Interviewer: What does the antibody cover on this target, a domain of a copper/potassium-transporting ATPase from Cytophagales?

Designer: It covers one face of a helix, the neighboring strand and the loops around them. That surface mixes greasy side chains, acids, glutamines and exposed backbone.

Interviewer: Here are the starting sequences, numbered straight along each chain.
Target: MKTHTFEHTNIKCAACEEKIQGAFAQEARIDSFQVDLQHADRPLTVQTGDNMTTEEVSNLIYKAGYEAKPAKKGLFKKLFNK
Starting antibody, heavy then light: VH: EVQLQQSGAELVKPGASVKLSCTASGFTFYTLYQHWVKQRPEQGLEWIGRINLVSGATKYDPKFQGKATITADTSSNTAYLQLSSLTSEDTAVYYCARLYNGFYWGQGTTLTVSS VL: DIVLTQSQKFMSTSVGDRVSVTCKASQNVGSSVAWYQQKPGQSPKALIYSASNRASGVPDRFTGSGSGTDFTLTISNVQSEDLAEYFCQQGYDIPYTFGGGTKLEIK

Designer: I say "heavy" or "light" for antibody residues; the others are the target's. Keep in mind that the structures and the outcomes are all computed, not measured, and may be mistaken.

Interviewer: The first mutation is heavy F29H. What does Phe29 do?

Designer: It sits in CDR-H1 and packs against the target's Gln34. The mutant scores far below the working design, which stays unchanged. The model cannot place His29 reliably. Histidine is smaller and more polar than phenylalanine, which probably weakens the packing.

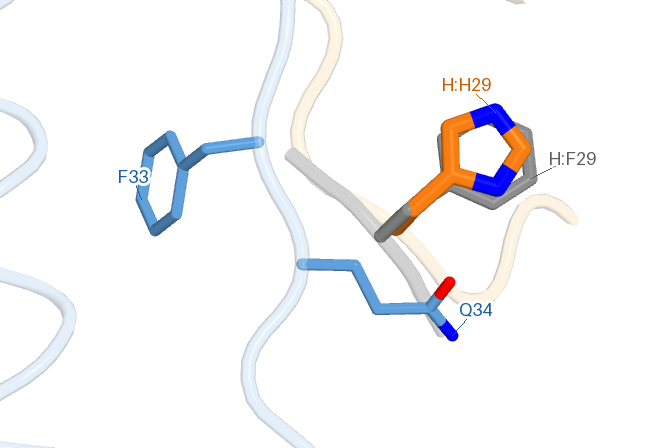
Heavy F29H near the target's Phe33 and Gln34, with the old side chain gray, the new one orange and the target blue. In every panel, a dashed line is a polar contact in that particular model; only those that persist from model to model count as bonds in the text.

Interviewer: Next is heavy Y33F + N101Y.

Designer: In CDR-H1, the Tyr33 side chain hydrogen-bonds to the backbone of the target's Ala28. In CDR-H3, Asn101 bonds to Gln47 through both its backbone and its side chain. The pair is expected to be a weaker binder, so neither mutation is kept. Neither new residue has a dependable position. Phenylalanine has no hydroxyl to replace Tyr33's bond, a likely part of the loss, but the two changes can't be separated.

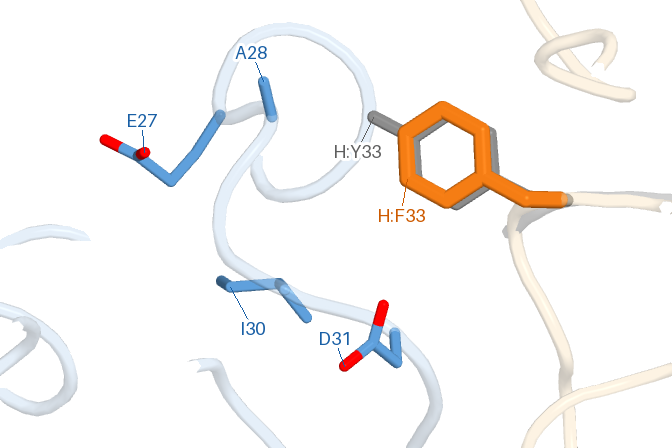
Heavy Y33F near the target's Glu27, Ala28, Ile30 and Asp31.

Interviewer: Then heavy Y100I + light S50G?

Designer: Heavy Tyr100, in CDR-H3, packs on the target's Ser32, Gln34 and Gln47 and hydrogen-bonds to Gln34. Light Ser50, in CDR-L2, only grazes Met1. Predicted affinity decreases sharply, and the working design stands. The model settles on no clear placement for either replacement. Isoleucine has neither the aromatic ring nor the hydroxyl of tyrosine, which may explain much of it.

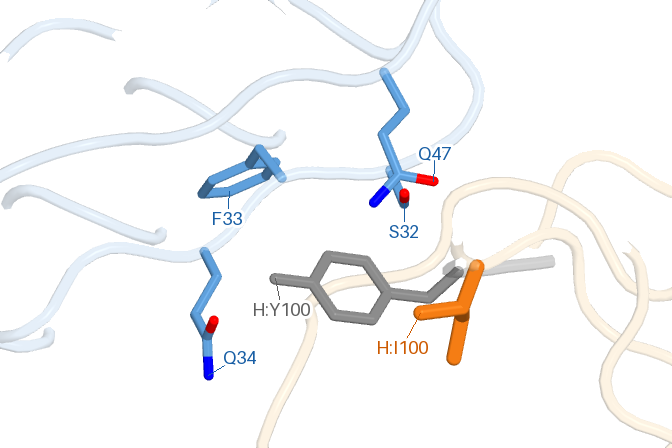
Heavy Y100I near the target's Ser32, Phe33, Gln34 and Gln47.

Interviewer: What about heavy T31S + L32P, both in CDR-H1?

Designer: Leu32 is central: it packs on the target's Phe24, Ala25, Asp31, Ser32 and Phe33, and pairs backbone to backbone with Asp31. Thr31 beside it makes only passing contact. This step is predicted to impair binding badly, and both mutations are dropped. The new residues' contacts can't be read with confidence. Proline is smaller than leucine and has a stiffer backbone, so it is the likelier culprit, though that is unproven.

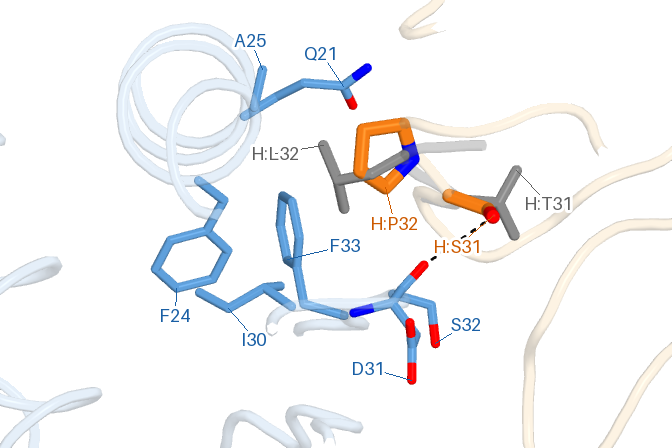
Heavy L32P and T31S near the target's Gln21, Phe24, Ala25, Ile30, Asp31, Ser32 and Phe33.

Interviewer: Light Y49L lies in the framework. Does Tyr49 touch the target?

Designer: Not steadily. Even so, the mutant scores far below the working design and is set aside. Leu49 has no trustworthy pose either, and the contacts don't explain the size of the drop.

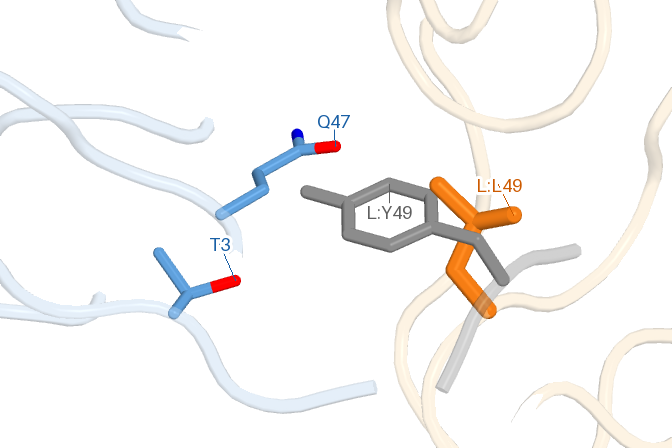
Light Y49L, with the target's Thr3 and Gln47 drawn.

Interviewer: The next step is heavy Y30R + Y100F.

Designer: Tyr30, in CDR-H1, packs on the target's Glu17, Gln21 and Phe33 and pairs with Phe33 through the backbone. Tyr100 is as before. Here there is a predicted gain, and both mutations enter the working design. Arg30 keeps the old contacts and adds a salt bridge with Glu17 and side-chain hydrogen bonds to Gln21 and the backbone of Ala14. Phe100 loses the bond to Gln34 but still packs there, and on Ser32, Phe33 and Gln47. Nearby, heavy Thr31 now bonds to Gln21 through its backbone and to the backbone of Asp31 through its side chain. Arginine's positive charge suits Glu17, but the credit can't be divided.

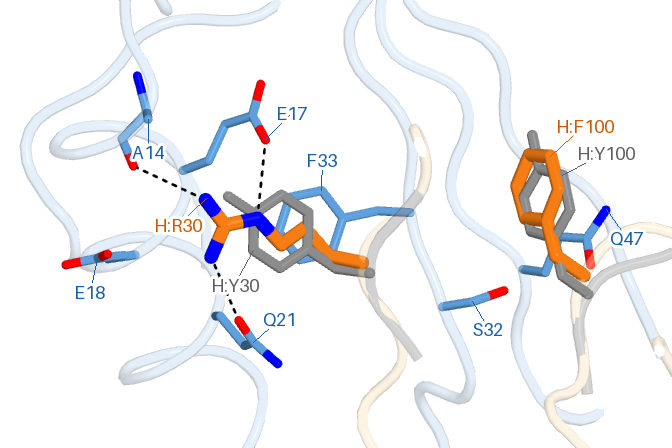
Heavy Y30R and Y100F near the target's Ala14, Glu17, Glu18, Gln21, Ser32, Phe33 and Gln47.

Interviewer: Now light G91V, in CDR-L3?

Designer: Gly91 has no side chain and merely brushes the target's Met1. With valine there, the antibody is expected to be a stronger binder, and the mutation is carried forward. Val91 packs on Met1, while heavy Leu32 gives up a contact with Ile30. As the only change, it earns the credit; the likely reason is added greasy surface against a greasy methionine.

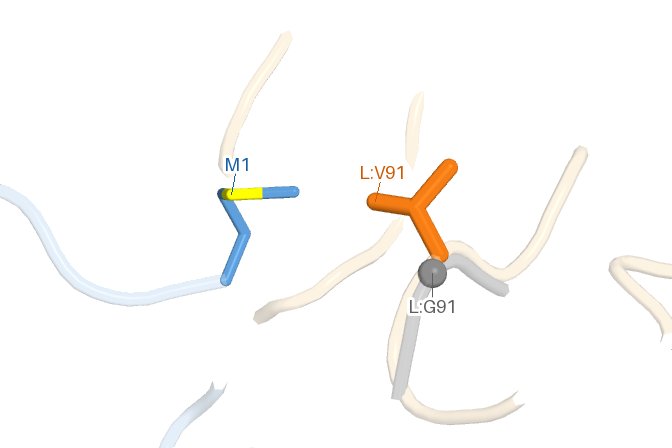
Light G91V beside the target's Met1.

Interviewer: Then heavy R30V + light I94L, which removes the new arginine.

Designer: It gives up the salt bridge with the target's Glu17 and the bonds to Gln21 and Ala14. Light Ile94, in CDR-L3, has no steady contact. Yet the pair scores above the working design and replaces it. Val30 still packs on Glu17, Gln21 and Phe33 and keeps the backbone pairing with Phe33. Leu94 touches nothing steadily, while heavy Asn52 picks up a side-chain bond to the backbone of Ala25. Counting contacts would not predict this. Perhaps holding a long, charged side chain in place costs more than it returns, but the two mutations aren't separated.

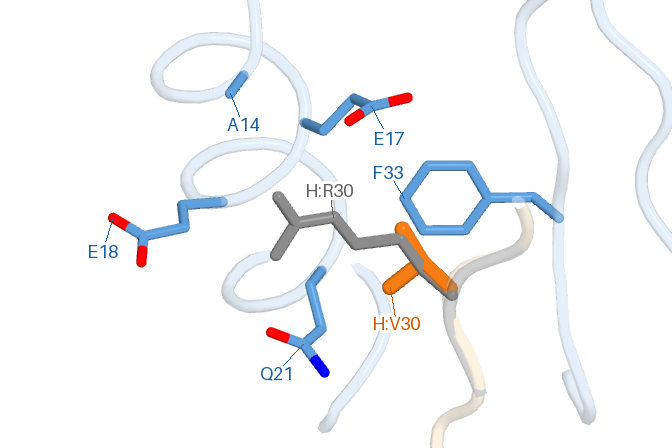
Heavy R30V near the target's Ala14, Glu17, Glu18, Gln21 and Phe33.

Interviewer: Heavy T31N comes alone. Thr31 now has two bonds, doesn't it?

Designer: Yes, its backbone bonds to the target's Gln21 and its side chain to the backbone of Asp31. Asparagine brings a large predicted loss, so threonine stays. Asn31 keeps the Gln21 bond but not the one to Asp31. Its bulkier side chain may not fit the same spot.

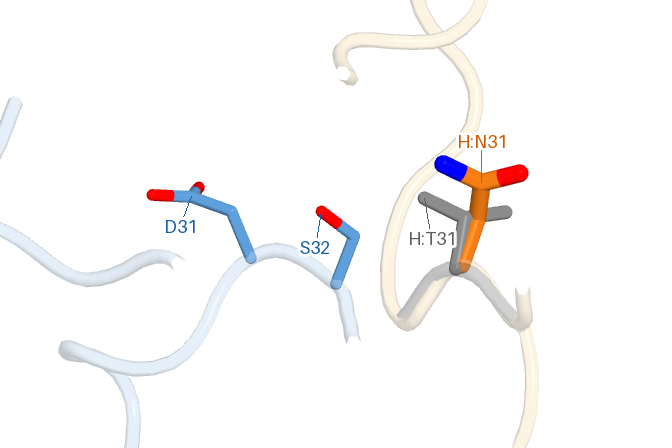
Heavy T31N near the target's Asp31 and Ser32.

Interviewer: Next, heavy V30Y + L99V.

Designer: Val30's contacts are those just described. Leu99, in CDR-H3, packs on the target's Met1 and Asp31, and its backbone bonds to Ser32. The double mutant is predicted to impair binding severely, and the working design holds. Tyr30 and Val99 repeat the contacts of the residues they replace. The differences lie elsewhere: heavy Arg50 loses its salt bridge with Asp31, Tyr33 its packing on Asp31, and Phe100 its packing on Ser32, despite a few new hydrogen bonds. Losing that charge pairing may contribute.

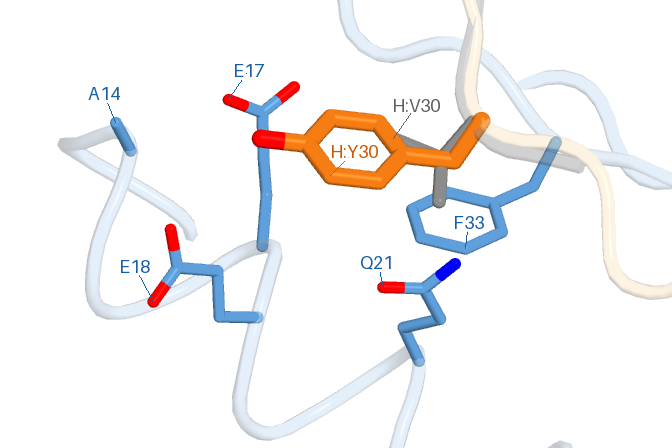
Heavy V30Y near the target's Ala14, Glu17, Glu18, Gln21 and Phe33.

Interviewer: And light A55H, in CDR-L2?

Designer: Ala55 has no steady contact with the target. Predicted affinity is essentially unchanged, and the mutation isn't adopted. His55 makes no steady contact either, which fits a position outside the interface.

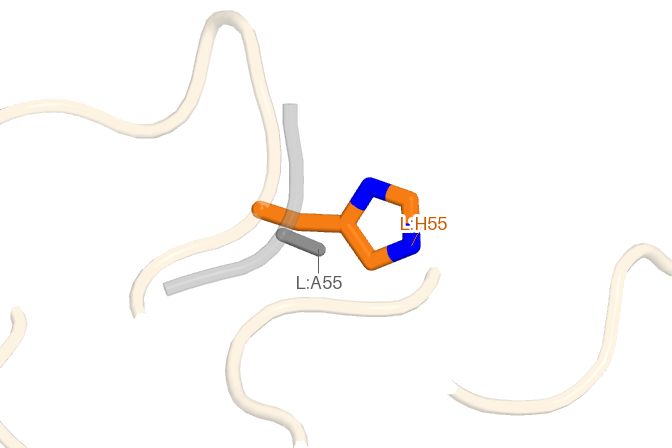
Light A55H, with no target residue close enough to draw.

Interviewer: Heavy V54Q + N101T?

Designer: Val54, in CDR-H2, packs on the target's Gln21 and Ala25; Asn101 still holds Gln47 with two bonds. The pair scores far below the working design and goes no further. Neither replacement is confidently positioned. Polar glutamine is probably a poor trade for valine against Ala25, though Asn101 changes as well.

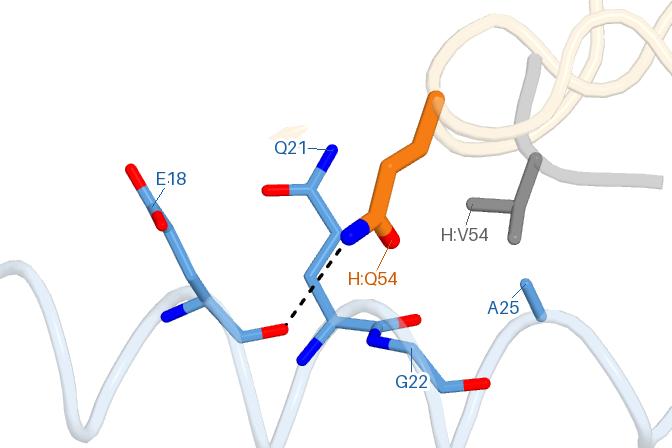
Heavy V54Q near the target's Glu18, Gln21, Gly22 and Ala25.

Interviewer: Then heavy V30Y + Y33G.

Designer: Val30 packs on the target's Glu17, Gln21 and Phe33. Tyr33 bonds to the backbone of Ala28 and packs on Asp31. Together the mutations are expected to make a much weaker binder, and both are rejected. The model offers no clear picture of the new contacts. Glycine has no side chain to do Tyr33's work, a plausible cause.

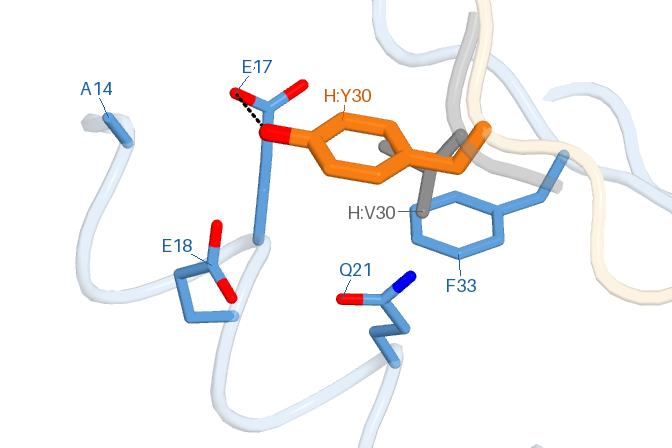
Heavy V30Y near the target's Ala14, Glu17, Glu18, Gln21 and Phe33.

Interviewer: Heavy T28K + light V91L?

Designer: Thr28, in CDR-H1, uses its side chain to bond the target's Gln34; light Val91 packs on Met1. The outcome is level with the working design, which stays as it is. Lys28 bonds to Gln34 through its backbone instead, Leu91 pairs with Met1 backbone to backbone, and light Ser32 gains a bond to Asp50. These exchanges may simply balance out.

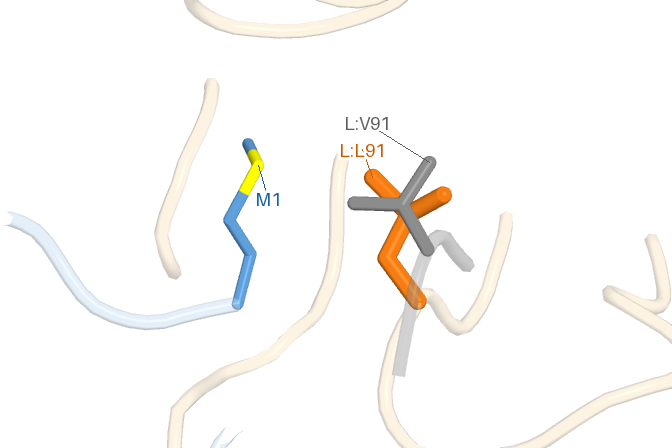
Light V91L beside the target's Met1.

Interviewer: Heavy T31V + N101S?

Designer: Thr31 bonds to the target's Gln21 and Asp31, and Asn101 to Gln47. There is a large predicted loss, and neither mutation is retained. Both new residues lack a reliable pose. Valine's side chain can't hydrogen-bond, so the link to Asp31's backbone would go, though N101S may share the blame.

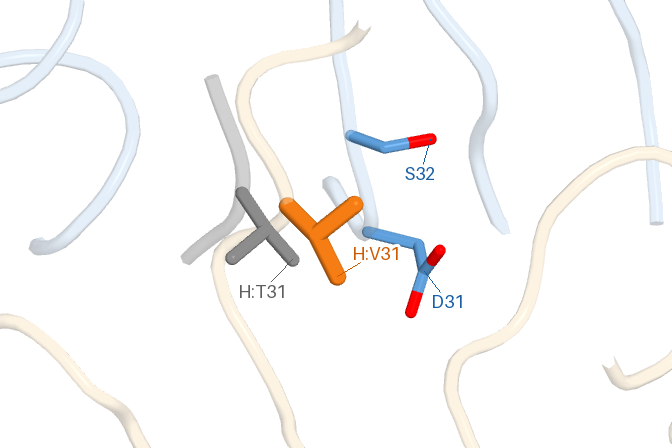
Heavy T31V near the target's Asp31 and Ser32.

Interviewer: Heavy T31S + L32P returns, now on a different background.

Designer: Thr31 has its two bonds now, and Leu32 packs on the target's Gln21, Phe24, Ala25 and Asp31 while keeping its backbone pairing with Asp31. Again predicted affinity decreases greatly, and the working design remains. The new residues are no better defined this time. The earlier suspicion of the smaller, stiffer proline still fits.

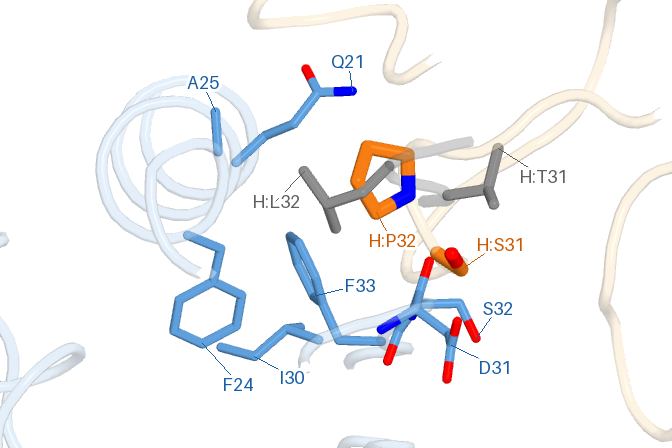
Heavy L32P and T31S, laid onto the earlier design's pose, near the target's Gln21, Phe24, Ala25, Ile30, Asp31, Ser32 and Phe33.

Interviewer: And heavy V30Y + light V91Y?

Designer: Val30 packs on the target's Glu17, Gln21 and Phe33, and Val91 on Met1. The double mutant scores far below the working design and is discarded. Neither tyrosine is placed with confidence. Tyrosine is much larger than valine, so crowding is possible at either site.

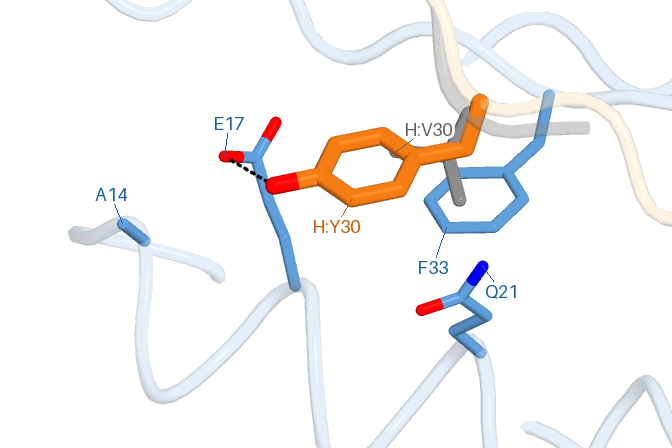
Heavy V30Y near the target's Ala14, Glu17, Gln21 and Phe33.

Interviewer: Which design finishes best?

Designer: The one reached with heavy R30V + light I94L. Relative to the start it carries heavy Y30V and Y100F and light G91V and I94L. It is predicted to bind far better than the start, with moderate confidence in the modelled interface.
Final antibody, heavy then light: VH: EVQLQQSGAELVKPGASVKLSCTASGFTFVTLYQHWVKQRPEQGLEWIGRINLVSGATKYDPKFQGKATITADTSSNTAYLQLSSLTSEDTAVYYCARLFNGFYWGQGTTLTVSS VL: DIVLTQSQKFMSTSVGDRVSVTCKASQNVGSSVAWYQQKPGQSPKALIYSASNRASGVPDRFTGSGSGTDFTLTISNVQSEDLAEYFCQQVYDLPYTFGGGTKLEIK

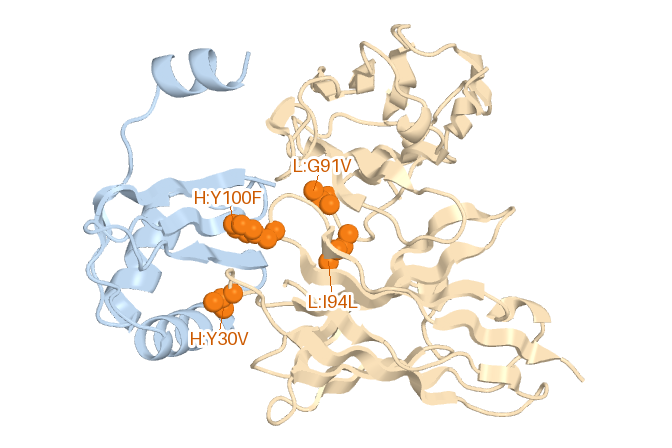
The whole final complex, with the target pale blue, the antibody pale orange and the side chains that differ from the start as orange spheres.

Interviewer: So what does this target want from a binder?

Designer: The predictions favor a heavy chain that does most of the work. In CDR-H1, they favor aromatic Phe29 against Gln34, and Thr31, whose side chain reaches Asp31's backbone; asparagine alone fails there. Leu32 fills the greasy center near Phe24 and Ala25, and proline looks risky. Tyr33 appears to need both its ring and its hydroxyl, though its mutations always came with others.

At heavy 30, compact valine sits in the best design, and every return to tyrosine came in a losing pair. In CDR-H2, a small greasy residue at 54 suits Gln21 and Ala25, while Arg50 pairs its charge with Asp31. In CDR-H3, an aromatic at 100 seems to matter more than its hydroxyl, and Asn101 is best left holding Gln47. Each of those readings keeps some doubt, because the mutations were paired.

On the light chain, a modest greasy side chain at 91 suits Met1: valine helps on its own, and leucine holds level alongside T28K. Tyr49 should stay even though it doesn't touch the target, while position 55 looks tolerant. Above all, more contacts don't guarantee a better prediction: the arginine at heavy 30 had more of them than the valine that followed.